User: The target is an N-acetyltransferase from Bifidobacterium.

Target sequence: MPQRNTSQNGHTFWPITHNASVMAGGATADLTPRTFDQRRAWVESHTPPYGVFVVESEDGSIIGFGALSVFYDRAGYDGVTDLAYYIDPAWQGRGVGTFMLDRLLTEALARHMRKACGIIFADNAGSIALMHRFGFTQFGLMPAAATDSTGTMRDMSYWYLDL

Starting minibinder: MYVPFYNVQEGDSVRVIFNLENGKEVSEEERKEIEKELEEKRKKKYGDLSLKEILLAFLEKNKDILFFI

Here is the predicted structure of the unmutated complex.
Amino acid sequence: MPQRNTSQNGHTFWPITHNASVMAGGATADLTPRTFDQRRAWVESHTPPYGVFVVESEDGSIIGFGALSVFYDRAGYDGVTDLAYYIDPAWQGRGVGTFMLDRLLTEALARHMRKACGIIFADNAGSIALMHRFGFTQFGLMPAAATDSTGTMRDMSYWYLDL
Amino acid sequence: MYVPFYNVQEGDSVRVIFNLENGKEVSEEERKEIEKELEEKRKKKYGDLSLKEILLAFLEKNKDILFFI
């Protein structure tokens, strides 16, 4: 049984107002300084052994990202990571998600982490299937745990893998 | 078709490139060549933006991202 699969802490809801091509021509009015600063701070908070990673297509476009985040900021939780990834919908179902998860777990092992966690919407069948495929164990379900961008309360499931 | 994996944090870079057609990692020599070509394409597309800045722009454009993990 592989021990390399993990989870994500996906509490942050990110607004969507433009595409990546807008940025190459110069900043647009769609970006707000506070929202951008909050996302920058999130990326920059990933100090070693934690990290943020990207996946690109052959044309240089980002098609996904992943992260090894702090699970809970207390010394007793050192070595437990909250894994996250996102794959652009146009690239889903092509093996990129399985690849990303495998590589994130490989990174977590190389960084000497002892557990990885996944926090995913309870109705995300694709993610749940990957949790099972990589040998994660569900350890929780929190009904109505998070509000998505539409205002809908979502149930969250909690998974772990020993590394 | 190739899917590279990069660390965006400064001073820490782990790169793996996966070939989606055959399901295998490319060799380290191939990885370095593909990374060089991707850097050139990225500069044409995004100018002097760093990989972190490009990621931040990507995050701006996407809706609620449902993460499993």

All structures and binding changes here are computed predictions, not laboratory measurements. What does F67A do to the binder?

Reply: The modelled interface is about the same. F67, in helix 3, rests against the target's F65 and Y86, whereas alanine only grazes target R34 in a shifted pose. The ring appears dispensable. The starting sequence remains the template, the best design so far, on which substitutions are made.

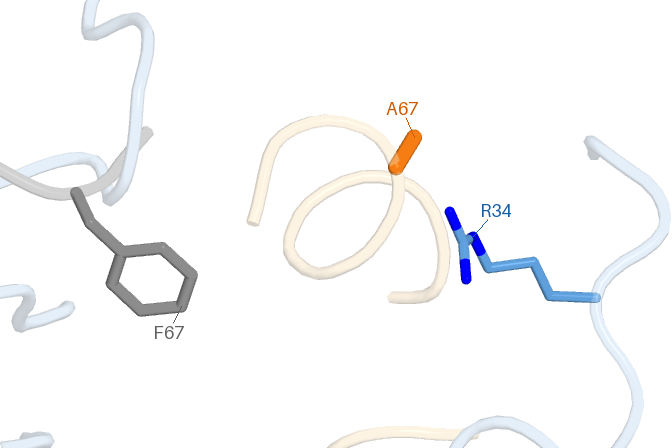
F67A near target R34, with the old binder laid onto the new pose, the old side chain gray, the new one orange and the target blue. The close-ups each come from a single predicted structure, whose polar contacts are dashed; the discussion ignores those that don't recur across predictions.

User: What about Q9F, V14I and E37K together?

Reply: They leave the modelled interface much as it is. The binder's loop residue Q9 hydrogen-bonds to the backbone of target V43 and H46. Phenylalanine instead packs against both and against target V52, perhaps an even trade. Binder positions 14 and 37 have no consistent target contact before or after. None is kept.

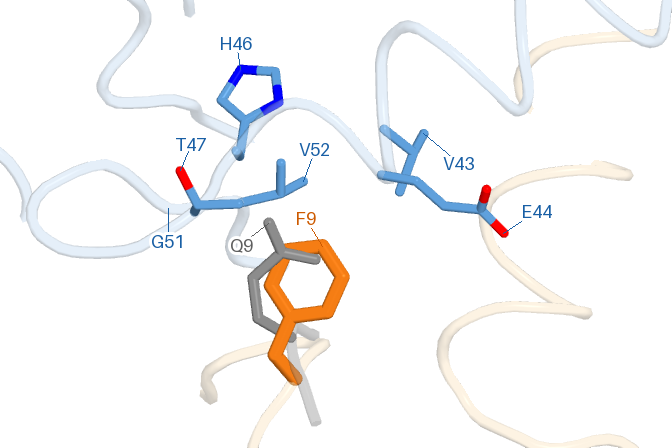
Q9F among target V43, H46 and V52.

User: And F5E?

Reply: The modelled interface deteriorates, and the design is dropped. F5, in strand 1, nestles among the target's F53, F99, M100 and R103. With glutamate, the binder cannot be placed with confidence, so its new contacts are unknown. A charge probably suits this largely hydrophobic patch poorly, even with an arginine nearby.

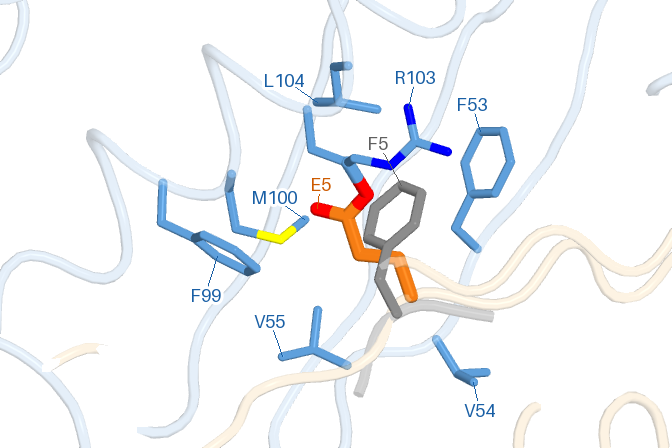
F5E with target F53, F99, M100 and R103.

User: How does a design with M1R, K61R and D64W fare?

Reply: There is no real change in the modelled interface, so the template stands. Arginine at the binder's N-terminus still touches target E58, but loses the backbone hydrogen bond to it and the packing against target W91. Binder position 61 stays free, and tryptophan in helix 3 meets target S149 as aspartate does. The pose shifts, but the extra bulk brings no evident benefit.

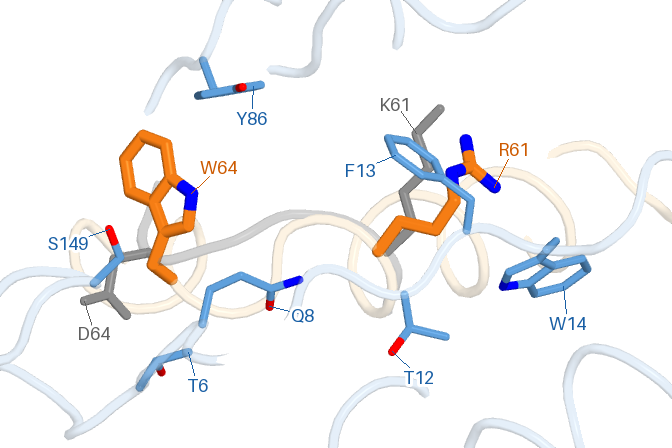
D64W and K61R with target residues including W14, Y86 and S149.

User: What does K61Q do alone?

Reply: The modelled interface holds level. Neither lysine nor glutamine at this helix 2 position keeps a contact with the target, which may be why removing the charge matters little. The template retains lysine.

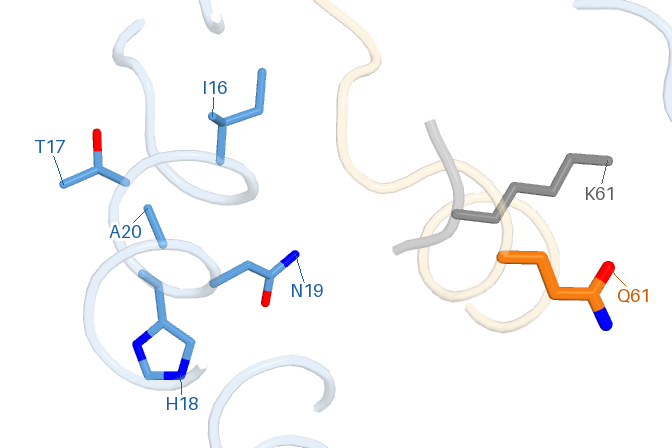
K61Q with the target stretch from I16 to A20.

User: What happens with E60S, K61R and F68D?

Reply: The modelled interface comes out about even, and none is adopted. In helix 2, E60 gives up its salt bridge to target R39, and serine touches target F36 instead. In helix 3, F68 trades packing against target Y85 and I120 for an aspartate hydrogen bond to target N124. The binder's R61 just brushes target N19. As the pose shifts, the backbones of binder L59 and K63 hydrogen-bond to R39, possibly offsetting the lost bridge.

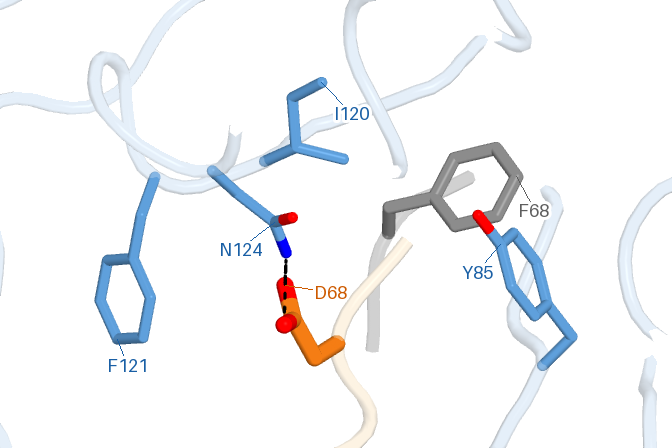
F68D with target Y85, I120, F121 and N124, the old binder overlaid on the new pose.

User: What about N7D?

Reply: The modelled interface improves. This strand 1 residue lies against target F53 either way, but aspartate adds a salt bridge to target R111. Since the two side chains are nearly the same size, the charge is the likely cause. The pose also shifts: binder V8 reaches F53, while binder R15 comes close to the like charge of R111. N7D enters the template.

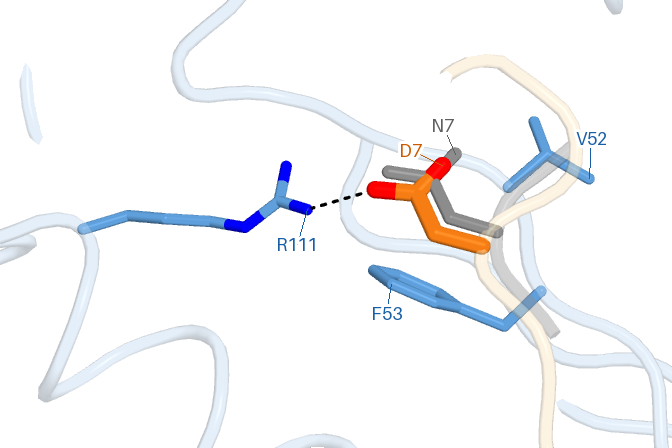
N7D with target V52, F53 and R111.

User: And I69V on that template?

Reply: It makes little difference to the modelled interface. The binder's C-terminal isoleucine now lies against target W42 and F65, while the shorter valine finds no lasting partner. Binder F68 also leaves target F121 and D148, suggesting that these tail contacts contribute little. Isoleucine stays.

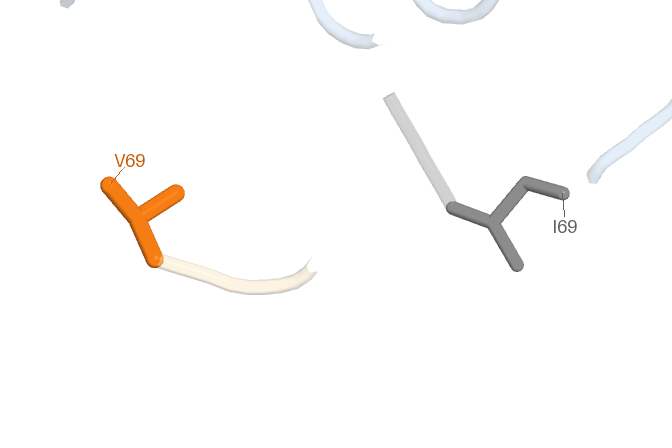
I69V with the old binder overlaid on the new pose and no target residue near enough to draw.

User: What does I54L do?

Reply: This substitution improves the modelled interface. Both isomers pack against target I62 from helix 2, so the local contacts do not explain the gain, though leucine generally suits a helix better. Elsewhere, binder F5 regains target M100 and binder Y46 hydrogen-bonds to target S61, while binder K41 loses its bond to the backbone of target E58. The template now carries N7D and I54L.

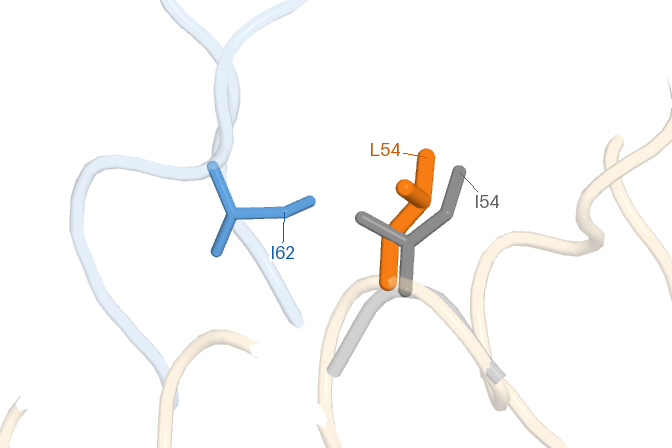
I54L beside target I62.

User: How do P4A, F18Y and K52L fare together?

Reply: With these, the modelled interface improves. In strand 1, alanine keeps the backbone hydrogen bond with target E56 but lacks proline's packing there. In strand 2, tyrosine meets target F99 as phenylalanine does. In helix 2, leucine stays against target V43 and gives up lysine's salt bridge to target E44.

Removing proline may ease the strand, and leucine may suit a valine neighbor, but no single substitution can be credited. All three join the template.

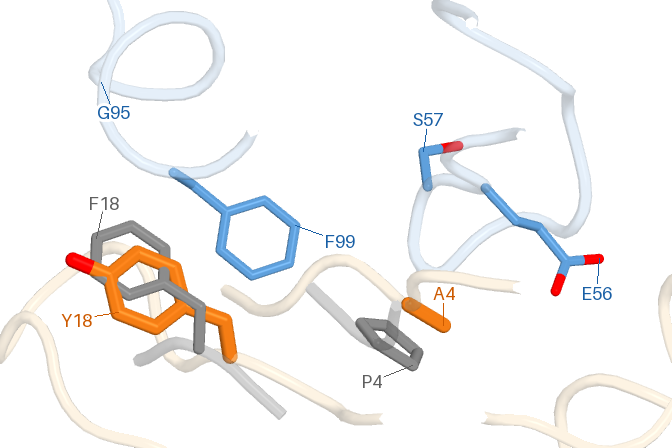
P4A and F18Y with target E56, S57, G95 and F99.

User: What about L59F?

Reply: The modelled interface is essentially unchanged. L59, in helix 2, sits against target R39 and F65, and phenylalanine reaches target W42 as well. However, the pose shifts and binder F58 loses target F65, so the gain and losses may cancel. Leucine is retained.

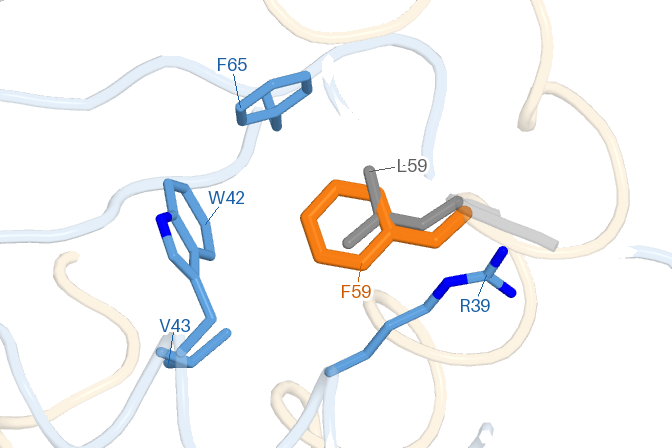
L59F with target R39, W42, V43 and F65.

User: And V3I?

Reply: The modelled interface holds steady. V3, in strand 1, touches target V55 and F99, and the longer isoleucine also reaches target V96. This hydrophobic patch seems to have room for another methyl group without needing it. The template keeps valine.

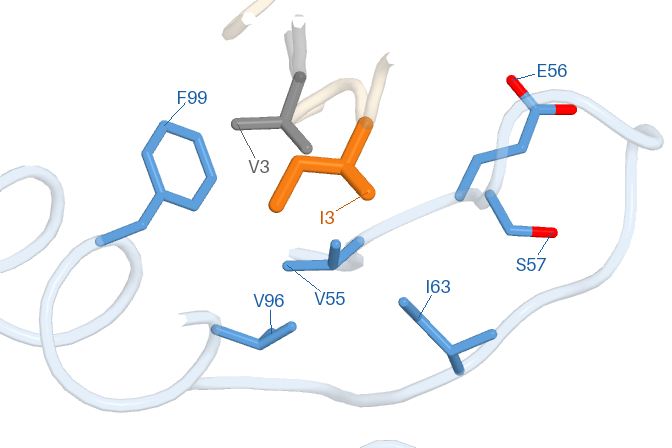
V3I with target V55, V96 and F99.

User: What comes of F67Y?

Reply: The modelled interface neither improves nor deteriorates appreciably. In the current template F67 touches target S149, while tyrosine lies against target T28. As with alanine earlier, this helix 3 position changes partners at little cost, which suggests it has no specific pocket. The substitution is not kept.

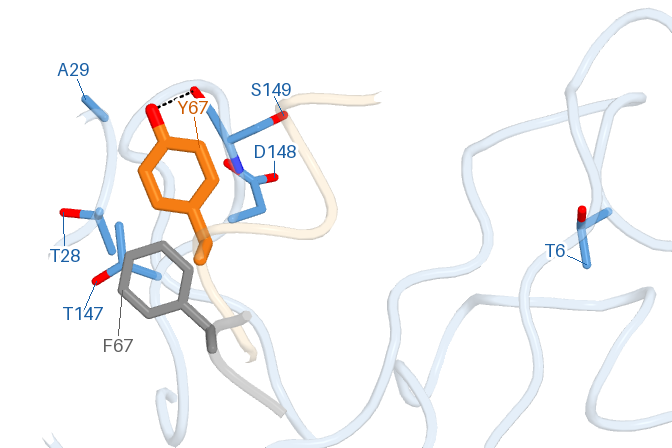
F67Y with target T28, D148 and S149.

User: What does L59E do?

Reply: The modelled interface deteriorates. Glutamate forms a salt bridge with target R39, but loses leucine's packing against R39 and target F65. The pose shifts, and binder I65 also comes away from F65. Since leucine and phenylalanine both serve here, nonpolar packing probably matters more than an added charge pair. L59 stays.

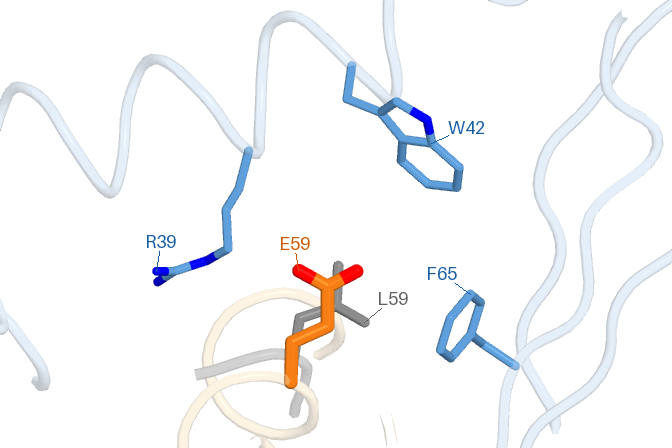
L59E with target R39, W42 and F65.

User: What if V3I and L59F are combined with D64N?

Reply: That design leaves the modelled interface about where it is. Isoleucine again adds target V96 and phenylalanine adds target W42, while binder F58 again loses target F65. In helix 3, asparagine only skims target S149, to which D64 hydrogen-bonds. The larger hydrophobic side chains show no net benefit in this combination, and the template is unchanged.

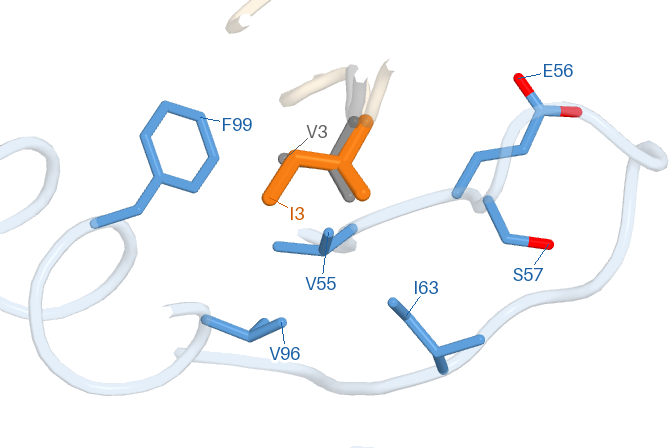
V3I with target V55, I63, V96 and F99.

User: How about R31K?

Reply: No meaningful change appears in the modelled interface. This helix 1 position keeps its positive charge, and neither side chain engages the target consistently. Contacts come and go elsewhere with no overall effect, so arginine remains.

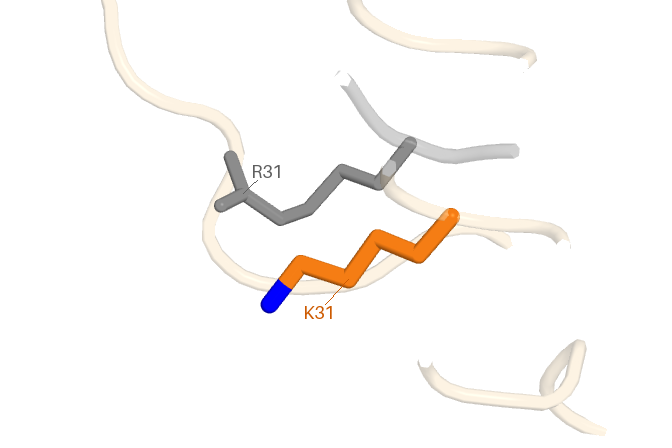
R31K, with no target residue close enough to draw.

User: And K41A, F58D and F67W?

Reply: Together they make the modelled interface deteriorate. F58, in helix 2, spreads over target I62, I63, G64, F65, Y86 and D88, whereas aspartate hardly reaches I62. In helix 1, alanine keeps touching target D59 but loses lysine's hydrogen bond to the backbone of target E58. Tryptophan moves from target S149 to S21 and V22 in a shifted pose.

Losing the F58 ring is the most plausible cause, though that substitution is not tested alone. None is carried forward.

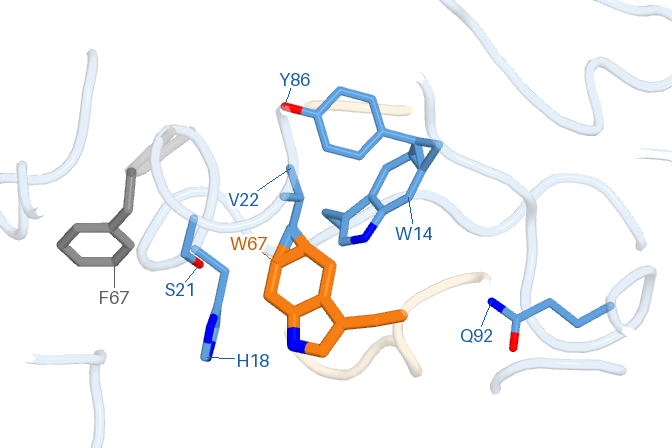
F67W with target residues including S21 and V22, the old binder overlaid on the new pose.

User: What about I65V?

Reply: The modelled interface stays comparable. I65, in helix 3, touches target F65 and Y86, and the smaller valine keeps only Y86. The pose shifts and binder L66 moves from target R39 to Y86, another sign that this helix may rearrange cheaply. The template keeps isoleucine.

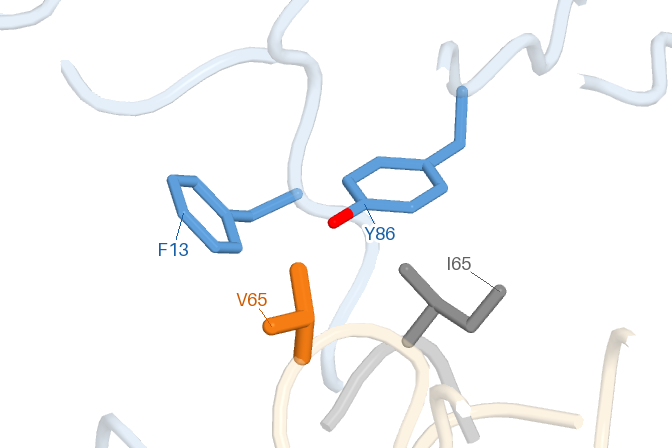
I65V with target F13 and Y86, the old binder overlaid on the new pose.

User: Which design is best overall?

Reply: The one carrying P4A, N7D, F18Y, K52L and I54L. Its modelled interface improves greatly over the start and is predicted with confidence.

Final sequence: MYVAFYDVQEGDSVRVIYNLENGKEVSEEERKEIEKELEEKRKKKYGDLSLLELLLAFLEKNKDILFFI

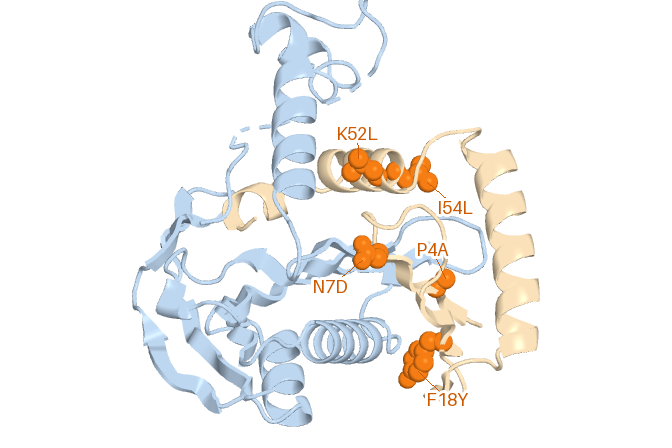
The whole final complex, with the target pale blue, the binder pale orange and the side chains that differ from the start as orange spheres.

User: What does this target want from a binder?

Reply: The predictions favor a binder strand that pairs, backbone to backbone, with target V52, V54 and E56. It should present a hydrophobic side chain such as F5 to the target's F53, F99 and M100, and an aspartate at position 7 to target R111. Valine or isoleucine serves at position 3.

They also favor a nonpolar face on helix 2: leucine over isoleucine at 54 against target I62, leucine or phenylalanine at 59 against target R39 and F65, and probably a ring at 58. The binder's A4, Y18 and L52 are supported only as a group. In helix 1, R42 and K45 form salt bridges with target E56 and D59, but their importance is untested.

Avoid acidic residues at binder positions 5 and 59, and probably 58, even where a target arginine is within reach. Substitutions in helix 3 and the tail, or at positions without steady target contact, bring no predicted gain in binding.